Our starting design is a nanobody that lays all three of its CDR loops against a CoA-binding domain-containing protein from Euzebya.

Here is the target: MAVVGCSTSPMKAAHRIPLMLQQMGYDVRPVHPTATEILGVPAVPTLADLDIVPDLVVVFRPSAEAADVTRQAIWVGAAAVWLQLGITSMEAARLAADAGIDYVEDRCSGVDARSFGIDKRSVA

And here is the nanobody: EVQLVESGGGVVQPGGSLRLSCAASGFTFSTNIMYWYRQAAGIERELIASIGPEDYTRYVDSVKGRFTISRDNSENTMYLQMNSLRAEDTGLYYCAKPRPTGDIADIFDRDRNYWGQGTLVTVSS

Backbone model:
């Protein structure tokens, strides 16, 4: 999964939640405009700079940016877009529906991943 | 009803070429993301190429420069042109597209695609 707006600050949800997902065994790829490493793994400036097609894009950016991030996620071939808690966009939802992909807004991906009891390390 | 039907697989020598086709129906072809996957024996399916709106394309490194994904919106058909084929390209090739479910549990678990039946490509001398 790719995490757009992944934070370098350990006290922020945009760092703690991606760390939780990484500890559950998900392959977390941070996207950050300037940082070169987050969570002990390489970070890239944009989604297009990833060397893989992310199956899920998790967004920790303001609602006003959500549609543009969703458009970029669609361009790189993502099958799902997830806007974190407090982040909503009607335009992002329309873009995802038109592209035929899954869309979630205003939910915490770390809490929901834990609630469904899925550990990627055991699903290989 | 979404339907995806692959064709064009066969036996070819190393260095040869094949073009795969995926005939699609049951959705808005030109706006949807579509994929090619392949599966070698004993290995999970791997994504190798994607095509999106305005024909924006992506490839995994192992096929980049050798394979070309494209589509013809007037024929509702996606293609994979495979050049410079190698023995390691042998496998079952699938076309696919995302299958949105609206169920949060599905996002974290398994592949959620519509799948074709697959077409076999064998690269051998």
């Amino acid at each position: 999964m790719a995490v757009v707006g992944c934070s370098t600050s350990p006290m922020k949800a945009a760092h703690r939640i991606p760390l939780m997902l990484q500890q559950m065994g998900y392959d977390v790829r941070p996207v950050h405009p300037t940082a070169t490493e987050i969570l002990g793994v390489p970070a890239v400036p944009t989604l297009a700079d990833l060397d893989i097609v992310p199956d899920l894009v998790v967004v920790f950016r303001p609602s006003a940016e959500a549609a543009d991030v969703t458009r970029q996620a669609i361009w790189v071939g993502a099958a799902a877009v997830w806007l974190q808690l407090g982040i909503t966009s009607m335009e992002a939802a329309r873009l995802a529906a038109d592209a035929g992909i899954d869309y979630v807004e205003d939910r915490c991906s770390g809490v929901d991943a834990r609630s469904f009891g899925i550990d990627k390390r055991s699903v290989a | 009803e979404v339907q995806l039907v692959e064709s064009g697989g066969g036996v070819v020598q190393p260095g040869g070429s094949l073009r795969l086709s995926c005939a699609a129906s049951g959705f808005t072809f030109s706006t949807n993301i579509m994929y090619w996957y392949r599966q070698a024996a004993g290995i999970e399916r791997e994504l190798i190429a994607s095509i999106g709106p305005e024909d924006y394309t992506r490839y995994v490194d192992s096929v980049k420069g050798r394979f070309t994904i494209s589509r013809d919106n007037s024929e509702n058909t996606m293609y994979l042109q495979m050049n410079s084929l190698r023995a390691e390209d042998t496998g079952l090739y699938y076309c696919a597209k995302p299958r949105p479910t609206g169920d949060i549990a599905d996002i974290f678990d398994r592949d959620r695609n519509y799948w074709g039946q697959g077409t076999l490509v064998t690269v051998s001398s």

We number each chain sequentially, without an antibody scheme. CDR1 hydrogen-bonds to the target's backbone at Gly77, Asp98 and Ala99, while CDR2 rests on its Ile74 and Trp75. CDR3 follows the target's strand at Asp102 and sets hydrophobic side chains around its Trp82. All the structures and binding effects here come from computation, not measurement. Each variant is built on the best design so far, the incumbent, and compared with it.

## Variant 1: Asn32Asp/Tyr35Leu

In CDR1, Asn32 grazes the target's Asp98, and Tyr35 hydrogen-bonds to its Gly77 backbone. Predicted affinity for this pair is severely compromised. No reliable pose emerges. Leucine lacks the bonding hydroxyl, and aspartate may repel the target's Asp98, so either could be responsible.

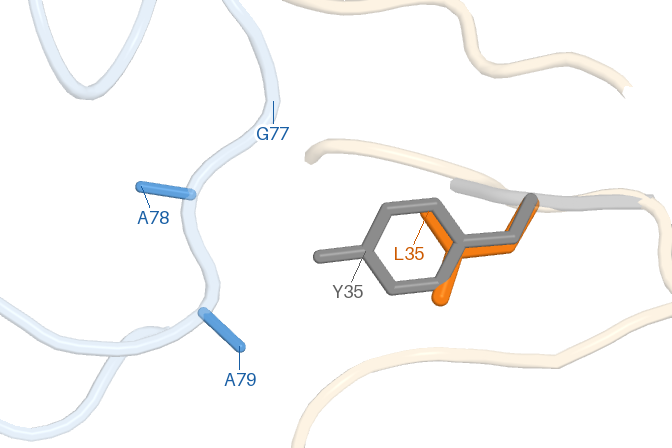
Tyr35Leu is overlaid on the earlier pose, with the old side chain gray, the new one orange, and target Gly77, Ala78 and Ala79 blue. Throughout, dashed lines are the polar contacts of just the one model drawn; some don't hold up in repeat predictions, and the text doesn't count them.

## Variant 2: Ser50Lys/Pro53Thr

In CDR2, Ser50 brushes the target's Val53, Val76 and Gly77, and Pro53 rests on its Ile74. Given these changes, we expect greatly diminished binding. The placement becomes uncertain, perhaps because lysine brings charge to a nonpolar patch or the loop needs proline's stiffness.

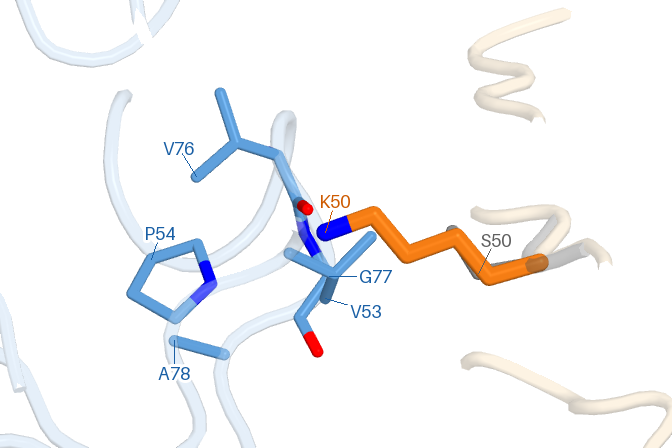
Ser50Lys is overlaid on the earlier pose beside target Val53, Val76 and Gly77.

## Variant 3: Ile33Ala/Pro100Phe

Ile33 in CDR1 touches the target's Ile74, Gly77 and Ala99, while Pro100 in CDR3 lies along its Gly100 to Asp102. With both replaced, the modelled complex forms far less readily. It has no dependable pose, and one possibility is that phenylalanine is too bulky here.

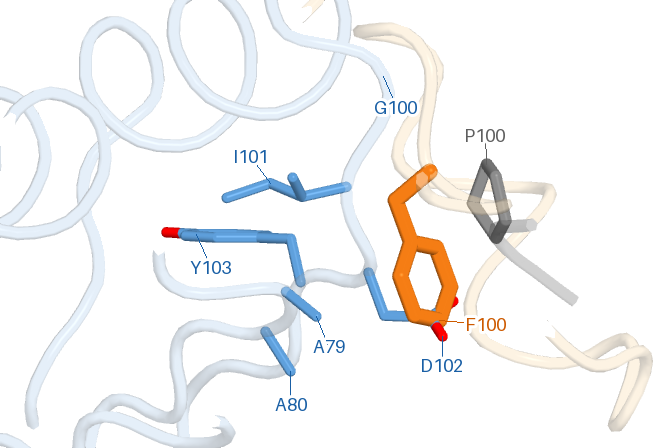
Pro100Phe is overlaid on the earlier pose near target Gly100, Ile101 and Asp102.

## Variant 4: Thr31Gln/Phe108Trp

Thr31 in CDR1 hydrogen-bonds to the target's Asp98 backbone, and Phe108 in CDR3 nestles among its Tyr26, Trp82 and the helix around Ala113. Our model estimates that these changes sharply diminish binding. The nanobody finds no clear position. Tryptophan may overfill the site, or the longer glutamine may miss the hydrogen bond.

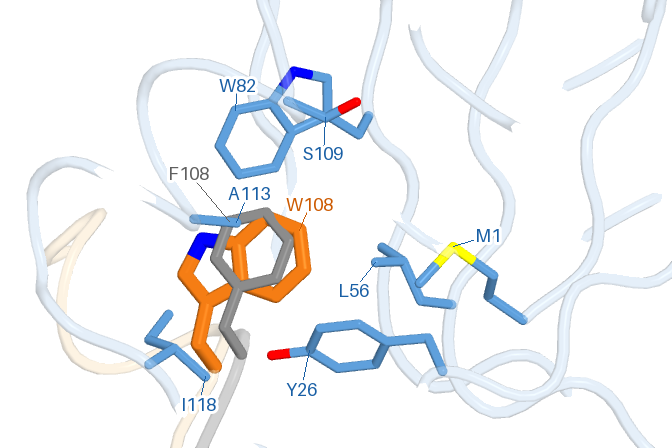
Phe108Trp appears among target Tyr26, Trp82 and Ala113.

## Variant 5: Phe108Leu

Here we change only Phe108, the ring beside the target's Tyr26 and Trp82. Predicted affinity is improved, and this becomes the incumbent.

Leu108 makes a backbone hydrogen bond with the target's Tyr26 and touches its Trp82, Asp112, Ala113 and Ile118. Next door, binder Asp109 gains a salt bridge to target Lys120, although contacts with target Ala48 and Leu56 are lost. A smaller hydrophobic side chain probably lets the loop settle more comfortably.

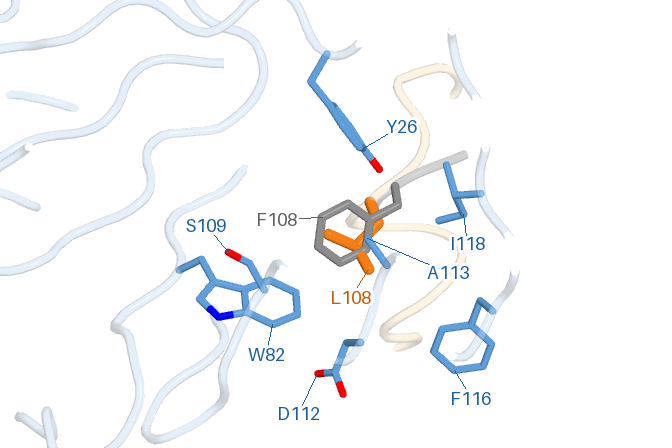
Phe108Leu is shown with target Tyr26, Trp82, Ala113 and Ile118.

## Variant 6: Pro98Trp/Thr101His

In CDR3, Pro98 sits against the target's Ala79 and Ile101, and Thr101 has a backbone hydrogen bond with its Asp102. Given this pair, expected binding is much weaker. There is no trustworthy pose, but larger rings might lift the loop off the strand.

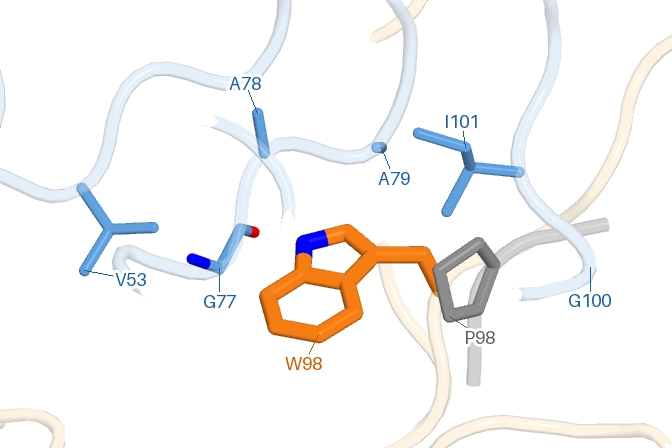
Pro98Trp is drawn beside target Ala79 and Ile101.

## Variant 7: Ile33Ala/Tyr56Phe

Binder Ile33 meets the target's Ile74 and Gly77 and shares a backbone hydrogen bond with its Ala99. Tyr56 in CDR2 leans on target Trp75. With these changes, the complex is predicted to form more readily, and we carry both forward.

Ala33 keeps only target Gly77, while Phe56 spreads across target Ala48, Trp75 and Val76. Dropping the hydroxyl may suit that nonpolar patch, though we cannot divide the credit. Since Ala33 is tolerated here, suspicion in variant 3 shifts toward Pro100Phe.

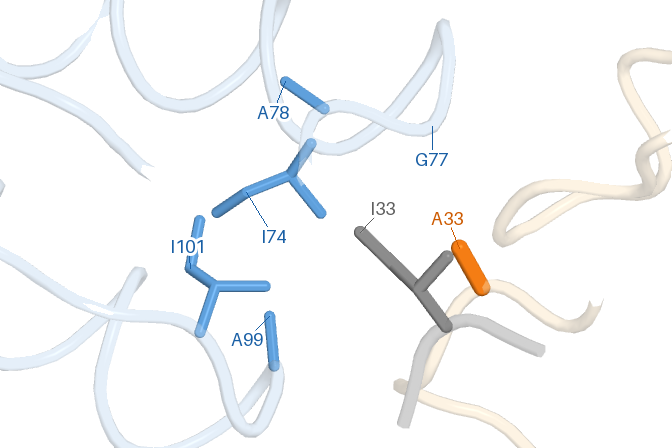
Ile33Ala appears with target Ile74, Gly77 and Ala99.

## Variant 8: Lys97Thr

Lys97, at the base of CDR3, only skims the target's Gly100. Our model estimates that the change greatly reduces binding. Thr97 makes no lasting target contact, and the contacts gained elsewhere do not explain the drop. The lysine may support the loop's shape.

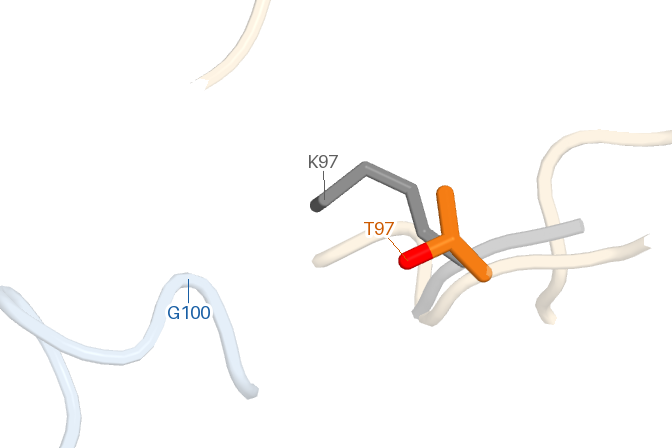
Lys97Thr is shown near target Gly100.

## Variant 9: Pro100Gly

Binder Pro100 lies against the target's Gly100, Ile101 and Asp102. Computed affinity with glycine is badly compromised. The new residue makes backbone hydrogen bonds with target Gly100 and Asp102, but the ring's packing is gone, and binder Phe56 loses target Ala48 and Val76. Proline likely supplies a fit and rigidity that those bonds cannot replace.

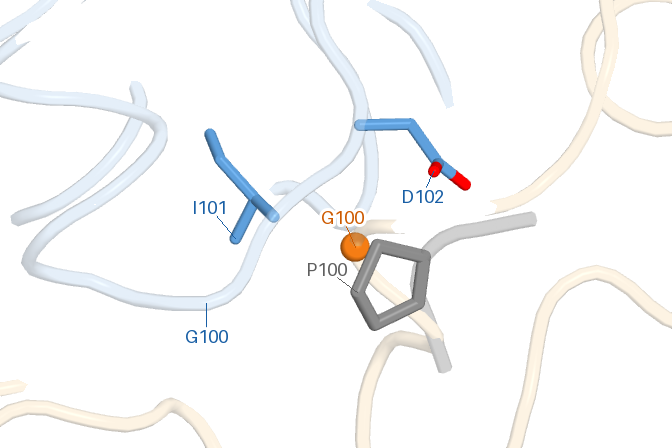
Pro100Gly is drawn alongside target Gly100, Ile101 and Asp102.

## Variant 10: Ala33His/Ser50Tyr

Binder Ala33 touches target Gly77, and binder Ser50 just reaches target Val53. Given these changes, the model expects far weaker binding. Both rings add packing and hydrogen bonds, His33 to the target's Ala78 backbone and Tyr50 to its Ile74 backbone. Yet binder Thr31, Pro53 and Phe56 all lose contacts, suggesting that the added bulk displaces its neighbors.

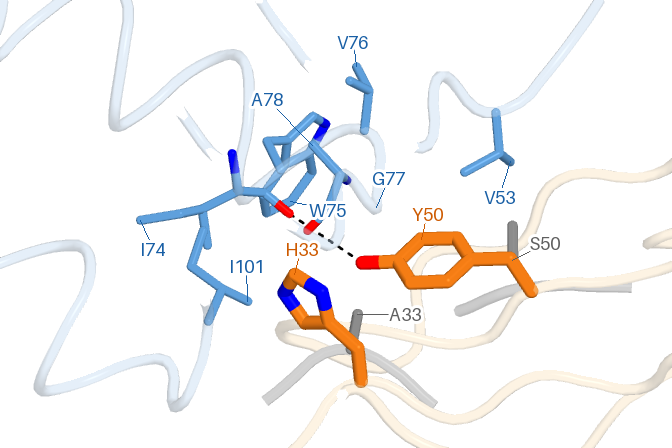
Ser50Tyr and Ala33His appear with target Val53, Ile74, Gly77 and Ala78.

## Variant 11: Glu54Asp/Thr101Ala

Glu54 in CDR2 lightly touches target Trp75, and binder Thr101 has its backbone bond with target Asp102. With both shortened, the modelled complex forms much less readily. No convincing pose remains to tell us why, especially as alanine could still make a backbone bond.

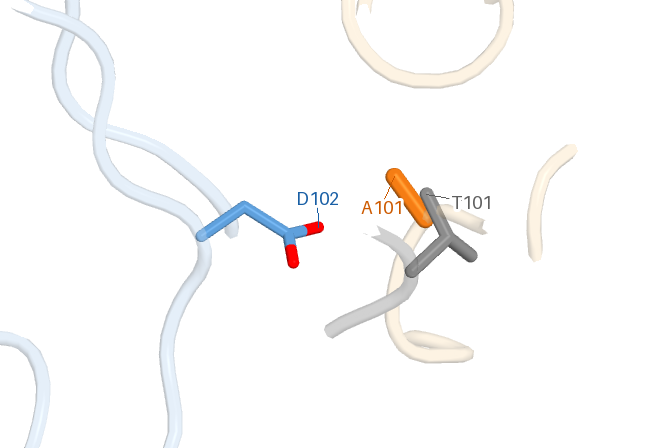
Thr101Ala is shown beside target Asp102.

## Variant 12: Phe56Val/Ile104Asp

Binder Phe56 covers the target's Ala48, Trp75 and Val76, while Ile104 in CDR3 meets its Trp82, Val104, Asp112 and Phe116. We estimate that these changes cut binding steeply. The pose is unresolved. Aspartate plausibly suffers among hydrophobic residues and near another negative charge, and valine offers less surface than a ring.

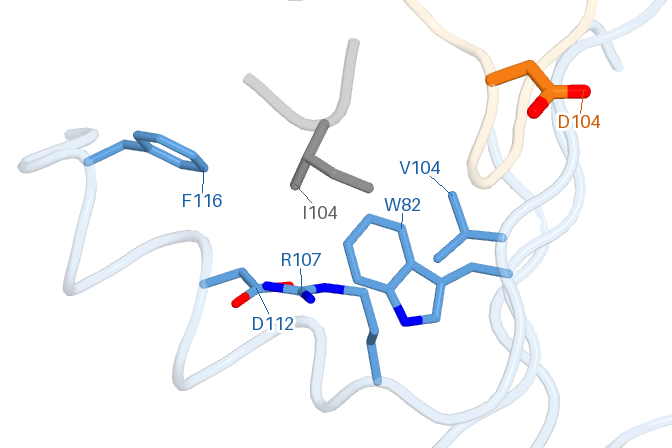
Ile104Asp is overlaid on the earlier pose among target Trp82, Asp112 and Phe116.

## Variant 13: Pro98Val/Ile104Met

Binder Pro98 contacts the target's Ala79 and Ile101, and binder Ile104 sits by its Trp82 and Phe116. Predicted affinity is heavily compromised. We get no settled pose, although both replacements are hydrophobic, so shape probably matters at one or both positions.

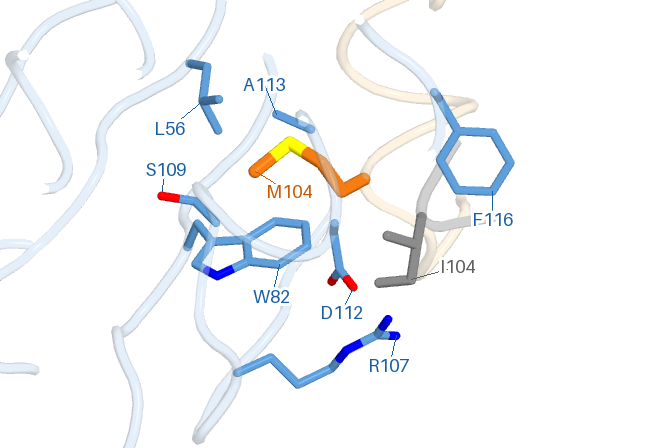
Ile104Met is drawn with target Trp82, Asp112 and Phe116.

## Variant 14: Asn32Met/Ala33Pro

Back in CDR1, Asn32 skirts the target's Asp98 to Gly100, and Ala33 rests on its Gly77. Given this pair, we expect diminished binding. Met32 now presses against target Ala99 and Gly100, while Pro33 trades target Gly77 for Ala99 and Ile101. Proline may distort this loop, but the contacts give no clear cause.

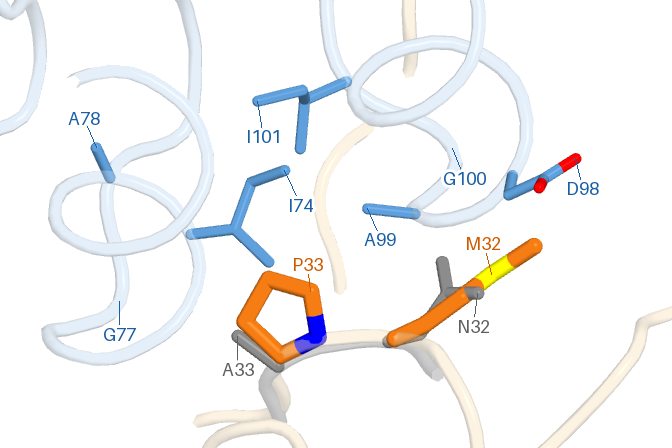
Ala33Pro and Asn32Met appear near target Gly77, Ala99, Gly100 and Ile101.

## Variant 15: Asp55Gly/Arg58Asn

In CDR2, Asp55 has no stable target contact. Arg58 hydrogen-bonds to the target's backbone at Ala48 and Leu50 and touches its Ile52 and Val53. With these changes, the complex is predicted to form more readily, giving us a new incumbent.

Gly55 stays out of steady contact, and Asn58 keeps only target Ile52. Meanwhile, binder Ser50 and Glu54 settle against target Val53 and Trp75, respectively. The contacts alone hardly explain the gain. Glycine may ease the turn, or the shorter asparagine may let the loop approach.

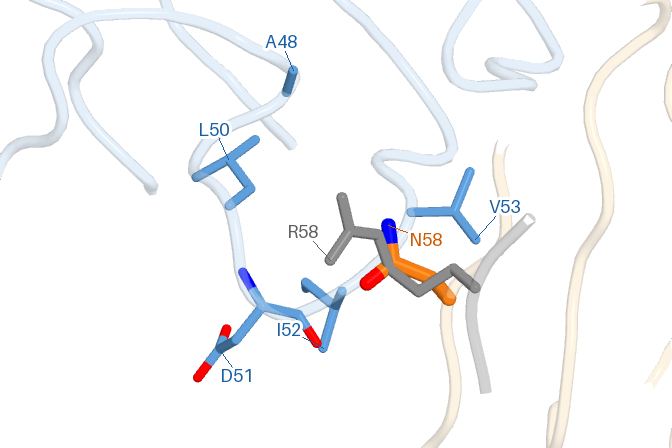
Arg58Asn is shown with target Ala48, Leu50, Ile52 and Val53.

## Variant 16: Pro100Arg/Ile104Leu

Binder Pro100 lines the target's Gly100 to Asp102, and binder Ile104 touches its Trp82, Arg107, Asp112 and Phe116. Our model estimates that this pair greatly weakens binding. No credible pose appears. Losing proline could be enough, as variant 9 suggests, so leucine's own effect is unknown.

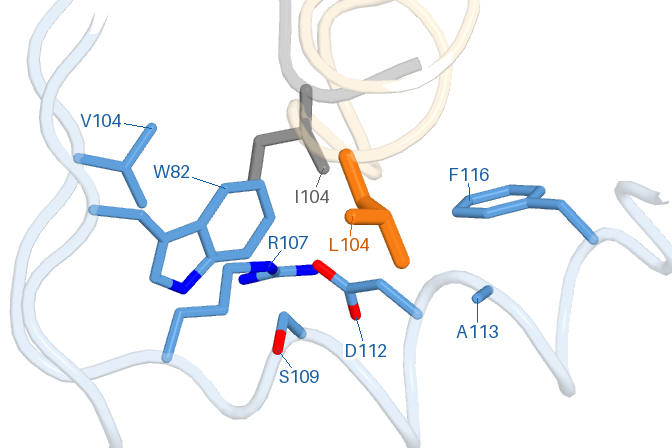
Ile104Leu is drawn among target Trp82, Arg107, Asp112 and Phe116.

## What this target wants

The best design is variant 15, which carries Ile33Ala/Asp55Gly/Tyr56Phe/Arg58Asn/Phe108Leu. Its modelled interface is well defined, and it is predicted to bind far better than the start.

Here is its sequence: EVQLVESGGGVVQPGGSLRLSCAASGFTFSTNAMYWYRQAAGIERELIASIGPEGFTNYVDSVKGRFTISRDNSENTMYLQMNSLRAEDTGLYYCAKPRPTGDIADILDRDRNYWGQGTLVTVSS

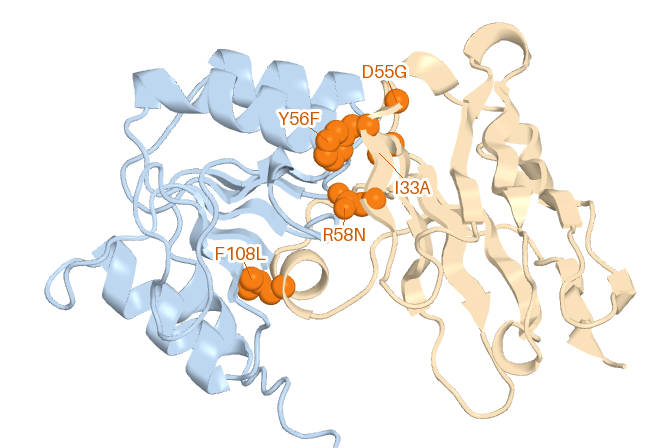
The whole final complex shows the target in pale blue, the binder in pale orange, and the changed side chains as orange spheres.

The predictions favor a CDR3 that follows the target's strand, with Pro100 packing against it and binder residues 101 and 102 making backbone bonds with target Asp102. Around the target's Trp82, they favor branched hydrophobic residues: leucine over phenylalanine at binder position 108, with Ile104 and Ile107 retained. Binder Asp109 pairs with target Lys120, and binder Lys97 appears worth keeping despite its scant contact.

On the target's Ile74 to Gry77 patch, they favor the binder's small Ala33 together with a nonpolar Phe56, while its Thr31 and Tyr35 keep hydrogen bonds to the target's backbone. In CDR2, Gly55 and Asn58 are favored as a pair.

They disfavor replacing binder Pro100 and adding rings at positions 33 and 50 together. Changes to binder Pro98 or Ile104 also look risky, though neither is tested alone. Overall, the predictions favor compact side chains that preserve the fit of the loops over bulk that merely adds contacts.